Q: What does the starting design look like? It is a nanobody against a Paenibacillus MmcQ/YjbR family DNA-binding protein, with both chains numbered sequentially.

Target: MNIAEARAIALALPGTEETDHGGKPSFRVNGKIFAIIQADGRTLTVKTTKEERALLASAKPETYGVPEGFAHLSYMHVRVETAEAGQVRELIEAAWGWVAPKKAVRAYFER

Nanobody: QVQLQESGGGLVQAGESLRLSCAASGGTFVIRIMGWFRQAPGKEREFVASIREYTKIAYAMDFVKGRFTISRDNSKNTLYLQMNSLKPEDTAVYYCAAGYIPRNFGSAESYQYWGQGTQVTVSS

Backbone model:
């Protein structure tokens, strides 16, 4: 998967707005960030859990990583070029689901 | 609507094994996580294990680690729980659960669909 495909997945999620965050594209619902495209244009940072991040970073460290200096925040770096496309989509949808209204989440997945 | 059907429960002796199955059917709903909960007589329902669709990340409680293995066949929308080295304290009704957002995979509120349960009885 490339970064443009990952961006398209994020933007297809209900209520998503793309905005600037420190010179980086960010994806938000109700002003809350769930994903950021990093400056290399190949890394997507997604909201997750510290437990999930630890498991993925251990299993596939070339793809999944802990943001340097931000281990205390529940975000994970994803190198989209080396990630399995279904995994990237699942992670983007889960990140969005953390911040989206419950009704929107239900409507999206029950469509 | 998603329907979940458990099978594979029964009566076994301590130390024996069982394999539970859960078939998902009945809709076009997206399922991102499936899991097992259990409820022993007189106790609260408790989380056993869950697994994500694509990342295959599996979460399991400490009380079953090394004995139970969760797996999922996405092509058949079927969830499995292989239960080895069964103990009398594993006696419970086992429920299959499915959901689309794993906010807290150990919490029942993260799962939108539930089966009727299958009884597992482990005699000493």
């Amino acid at each position: 998967m490339n970064i443009a495909e990952a961006r398209a997945i994020a933007l297809a999620l209900p209520g998503t707005e793309e905005t600037d965050h420190g010179g980086k594209p960010s994806f938000r619902v109700n002003g809350k960030i769930f994903a950021i495209i990093q400056a290399d244009g190949r890394t997507l940072t997604v909201k997750t859990t510290k437990e999930e991040r630890a498991l993925l970073a251990s299993a596939k460290p070339e793809t999944y990583g802990v943001p340097e200096g931000f281990a205390h925040l529940s975000y994970m770096h994803v190198r989209v070029e080396t990630a399995e496309a279904g995994q990237v989509r699942e992670l983007i949808e889960a990140a969005w689901g953390w911040v989206a209204p419950k009704k929107a989440v239900r409507a999206y997945f029950e469509r | 609507q998603v329907q979940l059907q458990e099978s594979g429960g029964g009566l076994v002796q301590a130390g024996e094994s069982l394999r539970l199955s859960c078939a998902a059917s009945g809709g076009t709903f997206v399922i991102r996580i499936m899991g097992w909960f259990r409820q022993a007589p007189g106790k609260e329902r408790e989380f056993v294990a869950s697994i994500r669709e694509y990342t295959k990340i599996a979460y399991a409680m400490d009380f079953v680690k090394g004995r139970f293995t969760i797996s999922r066949d996405n092509s058949k929308n079927t969830l499995y729980l292989q239960m080895n080295s069964l103990k009398p304290e594993d006696t419970a009704v086992y429920y299959c659960a499915a959901g689309y957002i794993p906010r807290n995979f150990g919490s029942a509120e993260s799962y939108q669909y539930w089966g009727q349960g299958t009884q597992v009885t482990v005699s000493s």

A: All structures and binding effects here come from a model, with no assay behind them. The binder lies across target helices rich in glutamate. Its R32 in CDR1 forms a salt bridge with target E93. CDR2 covers the target's E51 to L56 and G86 to L91, while CDR3 reaches target W98 and V105 to E110. This design is the first template, and stands until a variant improves on it.

Q: Round one is F to W at position 29 and Y to H at 54. If built, would it outbind the template?

A: Probably not; it is predicted to fall short. Binder F29 rests on target E110, and binder Y54 on target G86, Q87 and E90. The variant has no reliable pose, so its contacts cannot explain the drop.

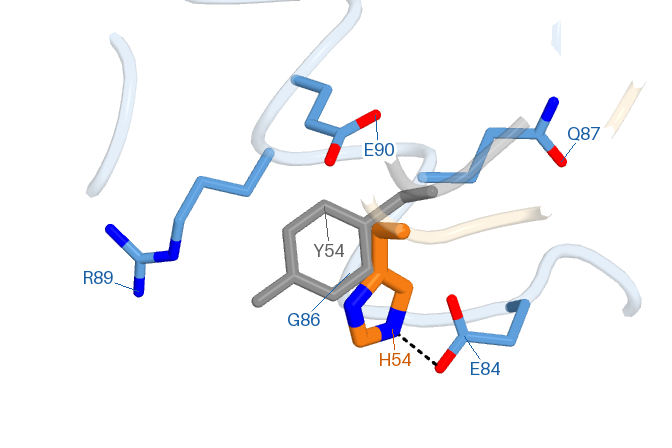
Y to H at 54 near target G86, Q87 and E90, with the old side chain gray, the new orange and the target blue. Here and below, any dashes link polar atoms that lie close in one sampled model; the text follows the consensus of the predictions, so the two can differ.

Q: Do T to I at 28, R to F at 52 and Y to N at 54 hold the target more firmly?

A: No, far less firmly, the model predicts. Its placement is uncertain, but phenylalanine cannot keep binder R52's salt bridges to target E52 and E90, and asparagine lacks Y54's ring.

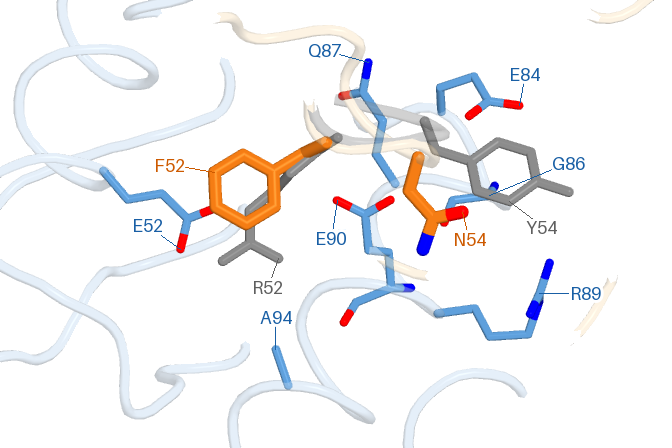
Y to N at 54 and R to F at 52, overlaid on the template's pose, near target E52, Q87 and E90.

Q: True or false: R to K at 103 with G to R at 106 would outperform the template.

A: True, as predicted, and this becomes the template. Binder K103 stays against target W98, hydrogen bonding to its backbone instead of those of target G97 and A100. Where glycine made no lasting contact, binder R106 pairs with target E51. That may help, though binder R52 loses its bridge to target E90.

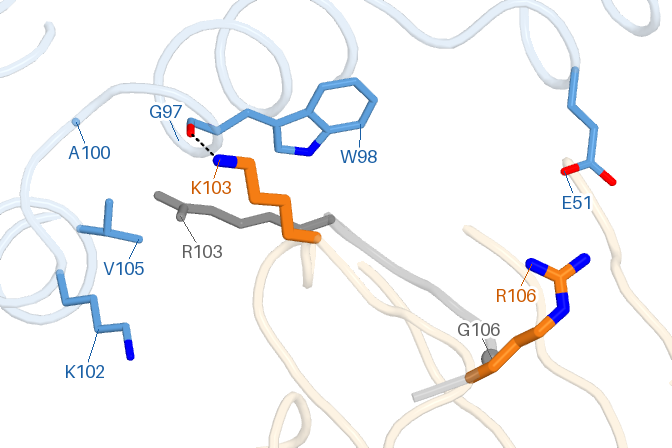
R to K at 103 and G to R at 106, near target E51, G97 and W98.

Q: Weaker or stronger: I to P at 31, A to V at 58 and I to F at 101?

A: Weaker, by prediction. Binder positions 31 and 58 stay clear of the target. Position 101 trades target E90 and A94 for A94, G97 and W98. Binder Y54 and Y100 lose hydrogen bonds to target Q87 and E110, respectively, which may be the cost.

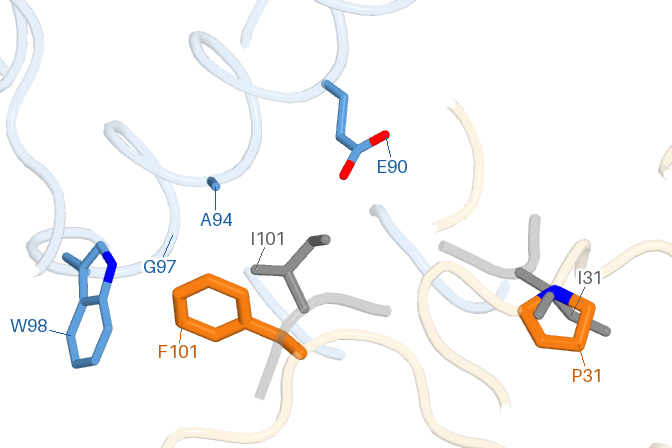
I to F at 101 and I to P at 31, with target A94, G97 and W98.

Q: Would R to I at 52, E to R at 53 and Y to S at 113 beat the template?

A: Probably not; predicted binding is far weaker. Binder R53 gains a salt bridge to target E90, but I52 forfeits the one to target E52, and S113 loses a faint touch on target E110. Binder Y54 and T55 also lose hydrogen bonds to target E90, suggesting a disturbed CDR2.

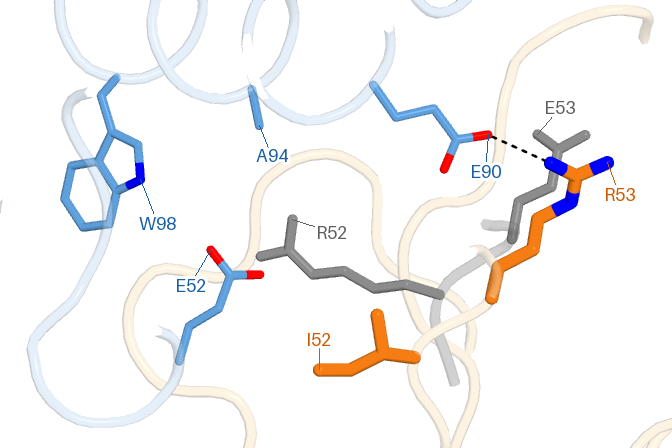
R to I at 52 and E to R at 53, near target E52 and E90.

Q: Is the target held more firmly with V to S at 30, I to V at 57, A to I at 58 and I to F at 101?

A: Yes, far more firmly in the prediction, making this the template. Binder S30 gives up packing on target F109 but hydrogen bonds to its backbone, while binder F29 settles against target Y108, F109 and R111. Binder V57 shifts from target E52 and L56 to the greasy pair L55 and L56, and binder I58 grazes target L55. Binder F101 again covers target A94, G97 and W98, but it also featured in round four's loss, so the combination seems to matter.

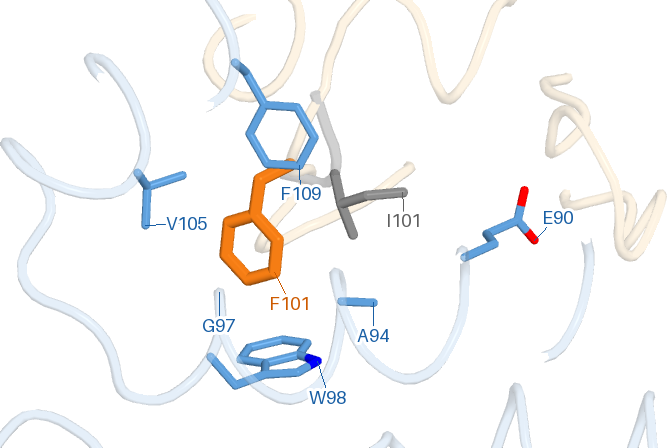
I to F at 101, near target A94, G97 and W98.

Q: True or false: F to D at 29, R to N at 32, Y to R at 59 and Y to I at 100 would outperform the template.

A: False; it is expected to do far worse, and no dependable pose emerges. The mutations remove the charge that pairs with target E93, plus three rings that lie against target residues including E51 and F109.

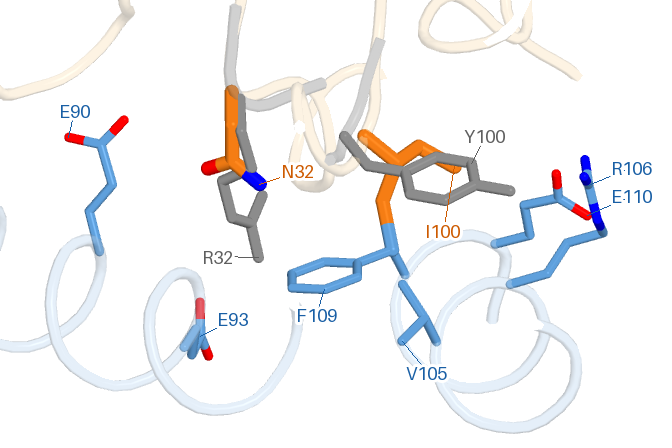
Y to I at 100 and R to N at 32, near target E93, F109 and E110.

Q: Weaker or stronger: R to K at 52, E to A at 53 and F to Q at 105?

A: Stronger, the model says, so this becomes the template. Binder K52 preserves the bridge to target E52. Binder A53 keeps the backbone hydrogen bond to target E90 while removing a negative charge beside it, plausibly easing repulsion. Neither residue at binder position 105 makes steady contact.

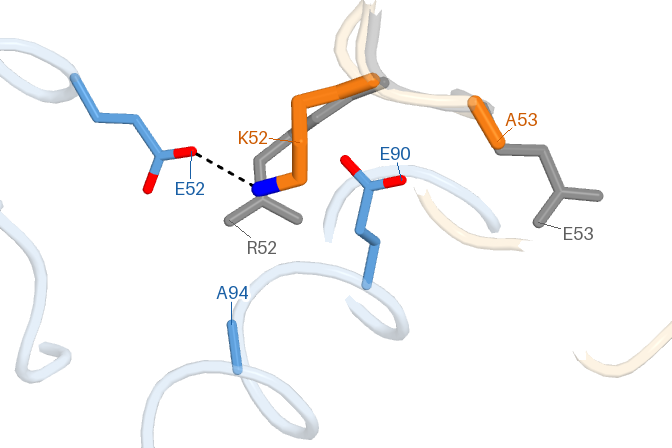
R to K at 52 and E to A at 53, near target E52 and E90.

Q: Would R to T at 32 with Y to I at 100 beat the template?

A: Probably not; it is predicted to fall far short. Binder T32 still touches target F109 but loses the bridge to target E93. Binder I100 lacks tyrosine's hydrogen bond to target E110 and its reach to target V105 and R106.

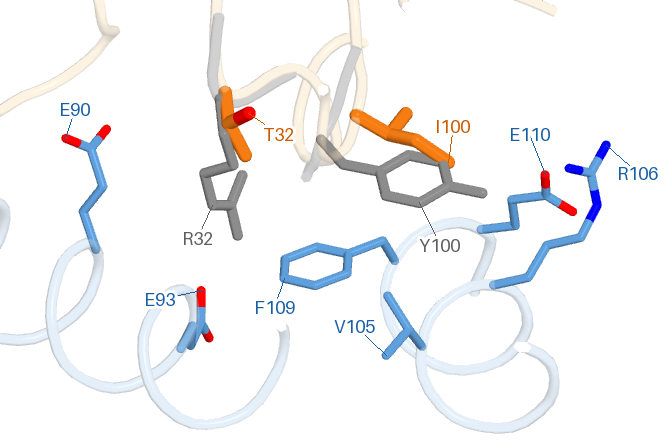
Y to I at 100 and R to T at 32, near target E93, V105 and E110.

Q: Do R to K at 32, V to F at 57, Y to G at 59 and F to Q at 101 tighten the hold?

A: No, the modelled hold is far looser. Binder K32 pairs with target E90 instead of E93, and F57 leaves target L56 for E51 and E52. Binder G59 loses tyrosine's contacts with those glutamates, and Q101 abandons the patch around target W98, probably a poor match for a polar side chain.

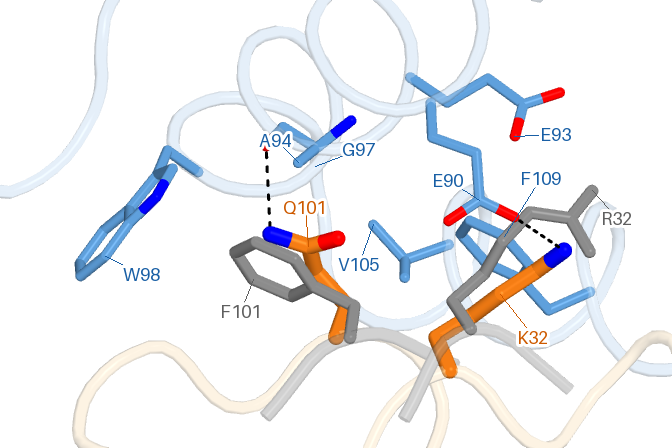
F to Q at 101 and R to K at 32, near target E90, E93 and W98.

Q: True or false: S to D at 30, V to I at 57 and Y to R at 59 would outperform the template.

A: False; predicted binding is much weaker. Binder D30, replacing a serine that only brushes target F109, bridges to target R111. Binder R59 swaps tyrosine's packing and hydrogen bond for bridges to target E51 and E52. But binder I57 leaves target L55, and F29, R32 and Y100 each lose packing, which apparently outweighs the added charge pairs.

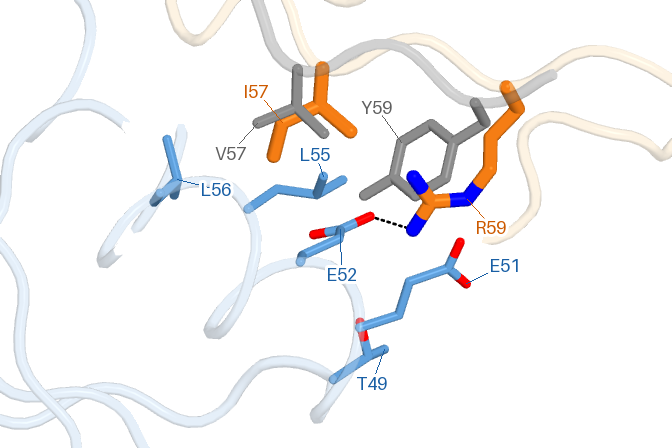
Y to R at 59 and V to I at 57, near target E51, E52 and L55.

Q: Weaker or stronger: R to D at 32, Y to L at 54, Y to E at 59 and F to L at 101?

A: Far weaker in the model, with no trustworthy pose. Acids replace the binder's partners for target E93, E51 and E52, inviting repulsion, and leucines replace the rings against target Q87 and W98.

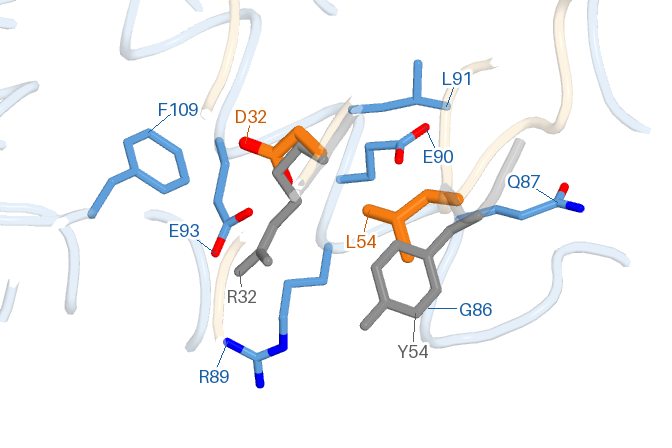
Y to L at 54 and R to D at 32, overlaid on the template's pose, near target Q87, E90 and E93.

Q: Would R to Y at 32, Y to N at 54, Y to D at 59 and K to L at 103 beat the template?

A: Probably not; the prediction is far poorer and the placement unresolved. The binder gives up its positive partner for target E93, its tyrosines against target Q87 and E51, and its lysine on target W98. No single loss can be blamed.

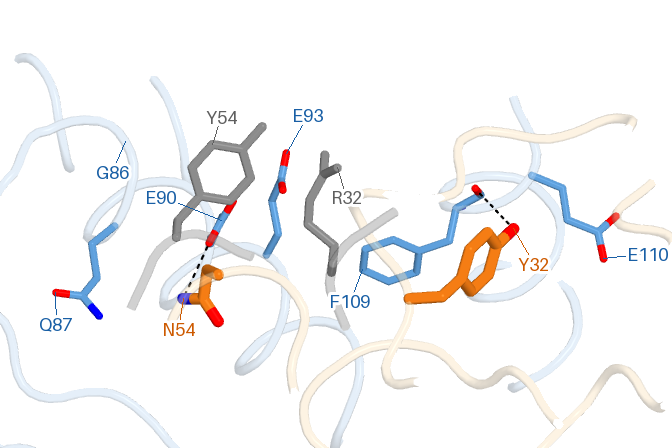
Y to N at 54 and R to Y at 32, near target Q87, E90 and E93.

Q: Is the grip firmer with T to S at 55, V to A at 57 and F to I at 101?

A: No, far less firm, as computed. Each side chain shrinks, which could leave gaps over target L91, L55 and W98, respectively, though the pose is too uncertain to confirm that.

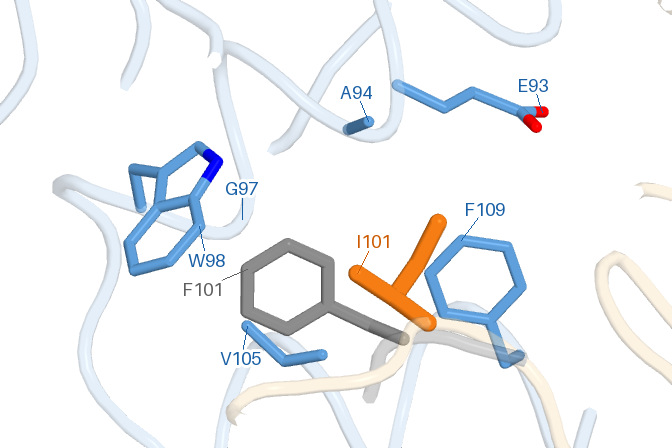
F to I at 101, overlaid on the template's pose, near target A94, G97 and W98.

Q: True or false: S to G at 30, Y to H at 100, K to R at 103 and R to P at 106 would outperform the template.

A: False; it is predicted to trail badly. Binder G30, like serine, only skims target F109. Binder H100 loses target V105, R106 and the hydrogen bond to E110. Binder R103 moves from target W98 to G97 and K102, and proline cannot keep the bridge to target E51.

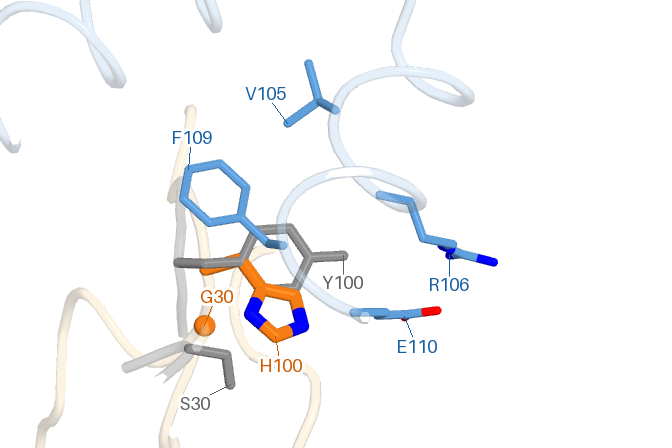
Y to H at 100 and S to G at 30, near target F109 and E110.

Q: Weaker or stronger: R to H at 32, Y to F at 100 and Q to F at 112?

A: Far weaker, by prediction. Binder H32 offers target E93 a hydrogen bond in place of a salt bridge. Binder F100, lacking the hydroxyl, keeps only target F109. Binder F112 exchanges a light touch on target E110 for packing on target R106, seemingly too little compensation.

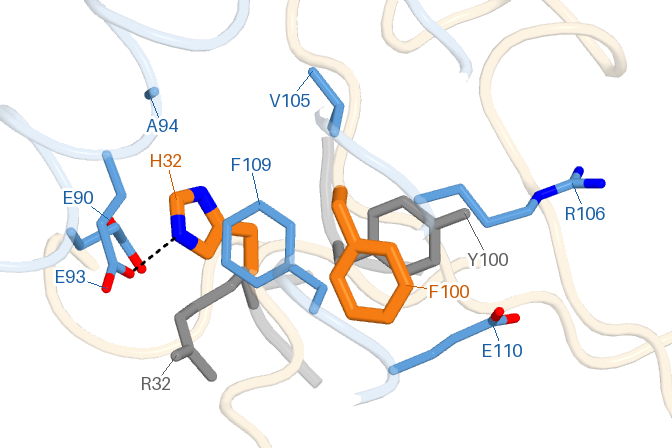
R to H at 32 and Y to F at 100, near target E93, F109 and E110.

Q: Which design comes out best?

A: Round eight's, which also carries the mutations from rounds three and six. Its interface is confidently modelled, and its predicted binding far exceeds the start's.

Final design: QVQLQESGGGLVQAGESLRLSCAASGGTFSIRIMGWFRQAPGKEREFVASIKAYTKVIYAMDFVKGRFTISRDNSKNTLYLQMNSLKPEDTAVYYCAAGYFPKNQRSAESYQYWGQGTQVTVSS

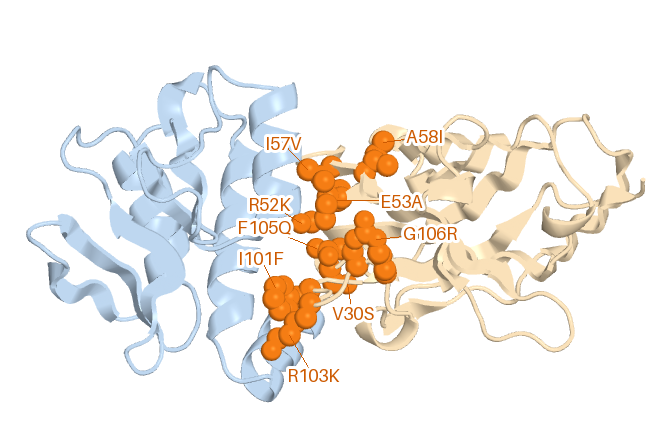
The final complex, with the target pale blue, the binder pale orange and changed side chains as orange spheres.

Q: What does this target want from a binder?

A: The predictions favor well-placed positive charges: binder R32, K52 and R106 facing target E93, E52 and E51. They favor rings too: binder Y54 on target G86, Q87 and E90, Y59 on target E51, Y100 along target V105 to E110, and F101 over target A94, G97 and W98. Compact binder T55 and V57 cover the target's leucines, with T55 also hydrogen bonding to target E90.

They disfavor acids facing the target's glutamates, shrinking the packing residues, and buying salt bridges at the expense of fit. Every variant replacing binder R32, Y54, Y59 or Y100 fares worse, although mutations always come in groups, so each position's importance remains an inference.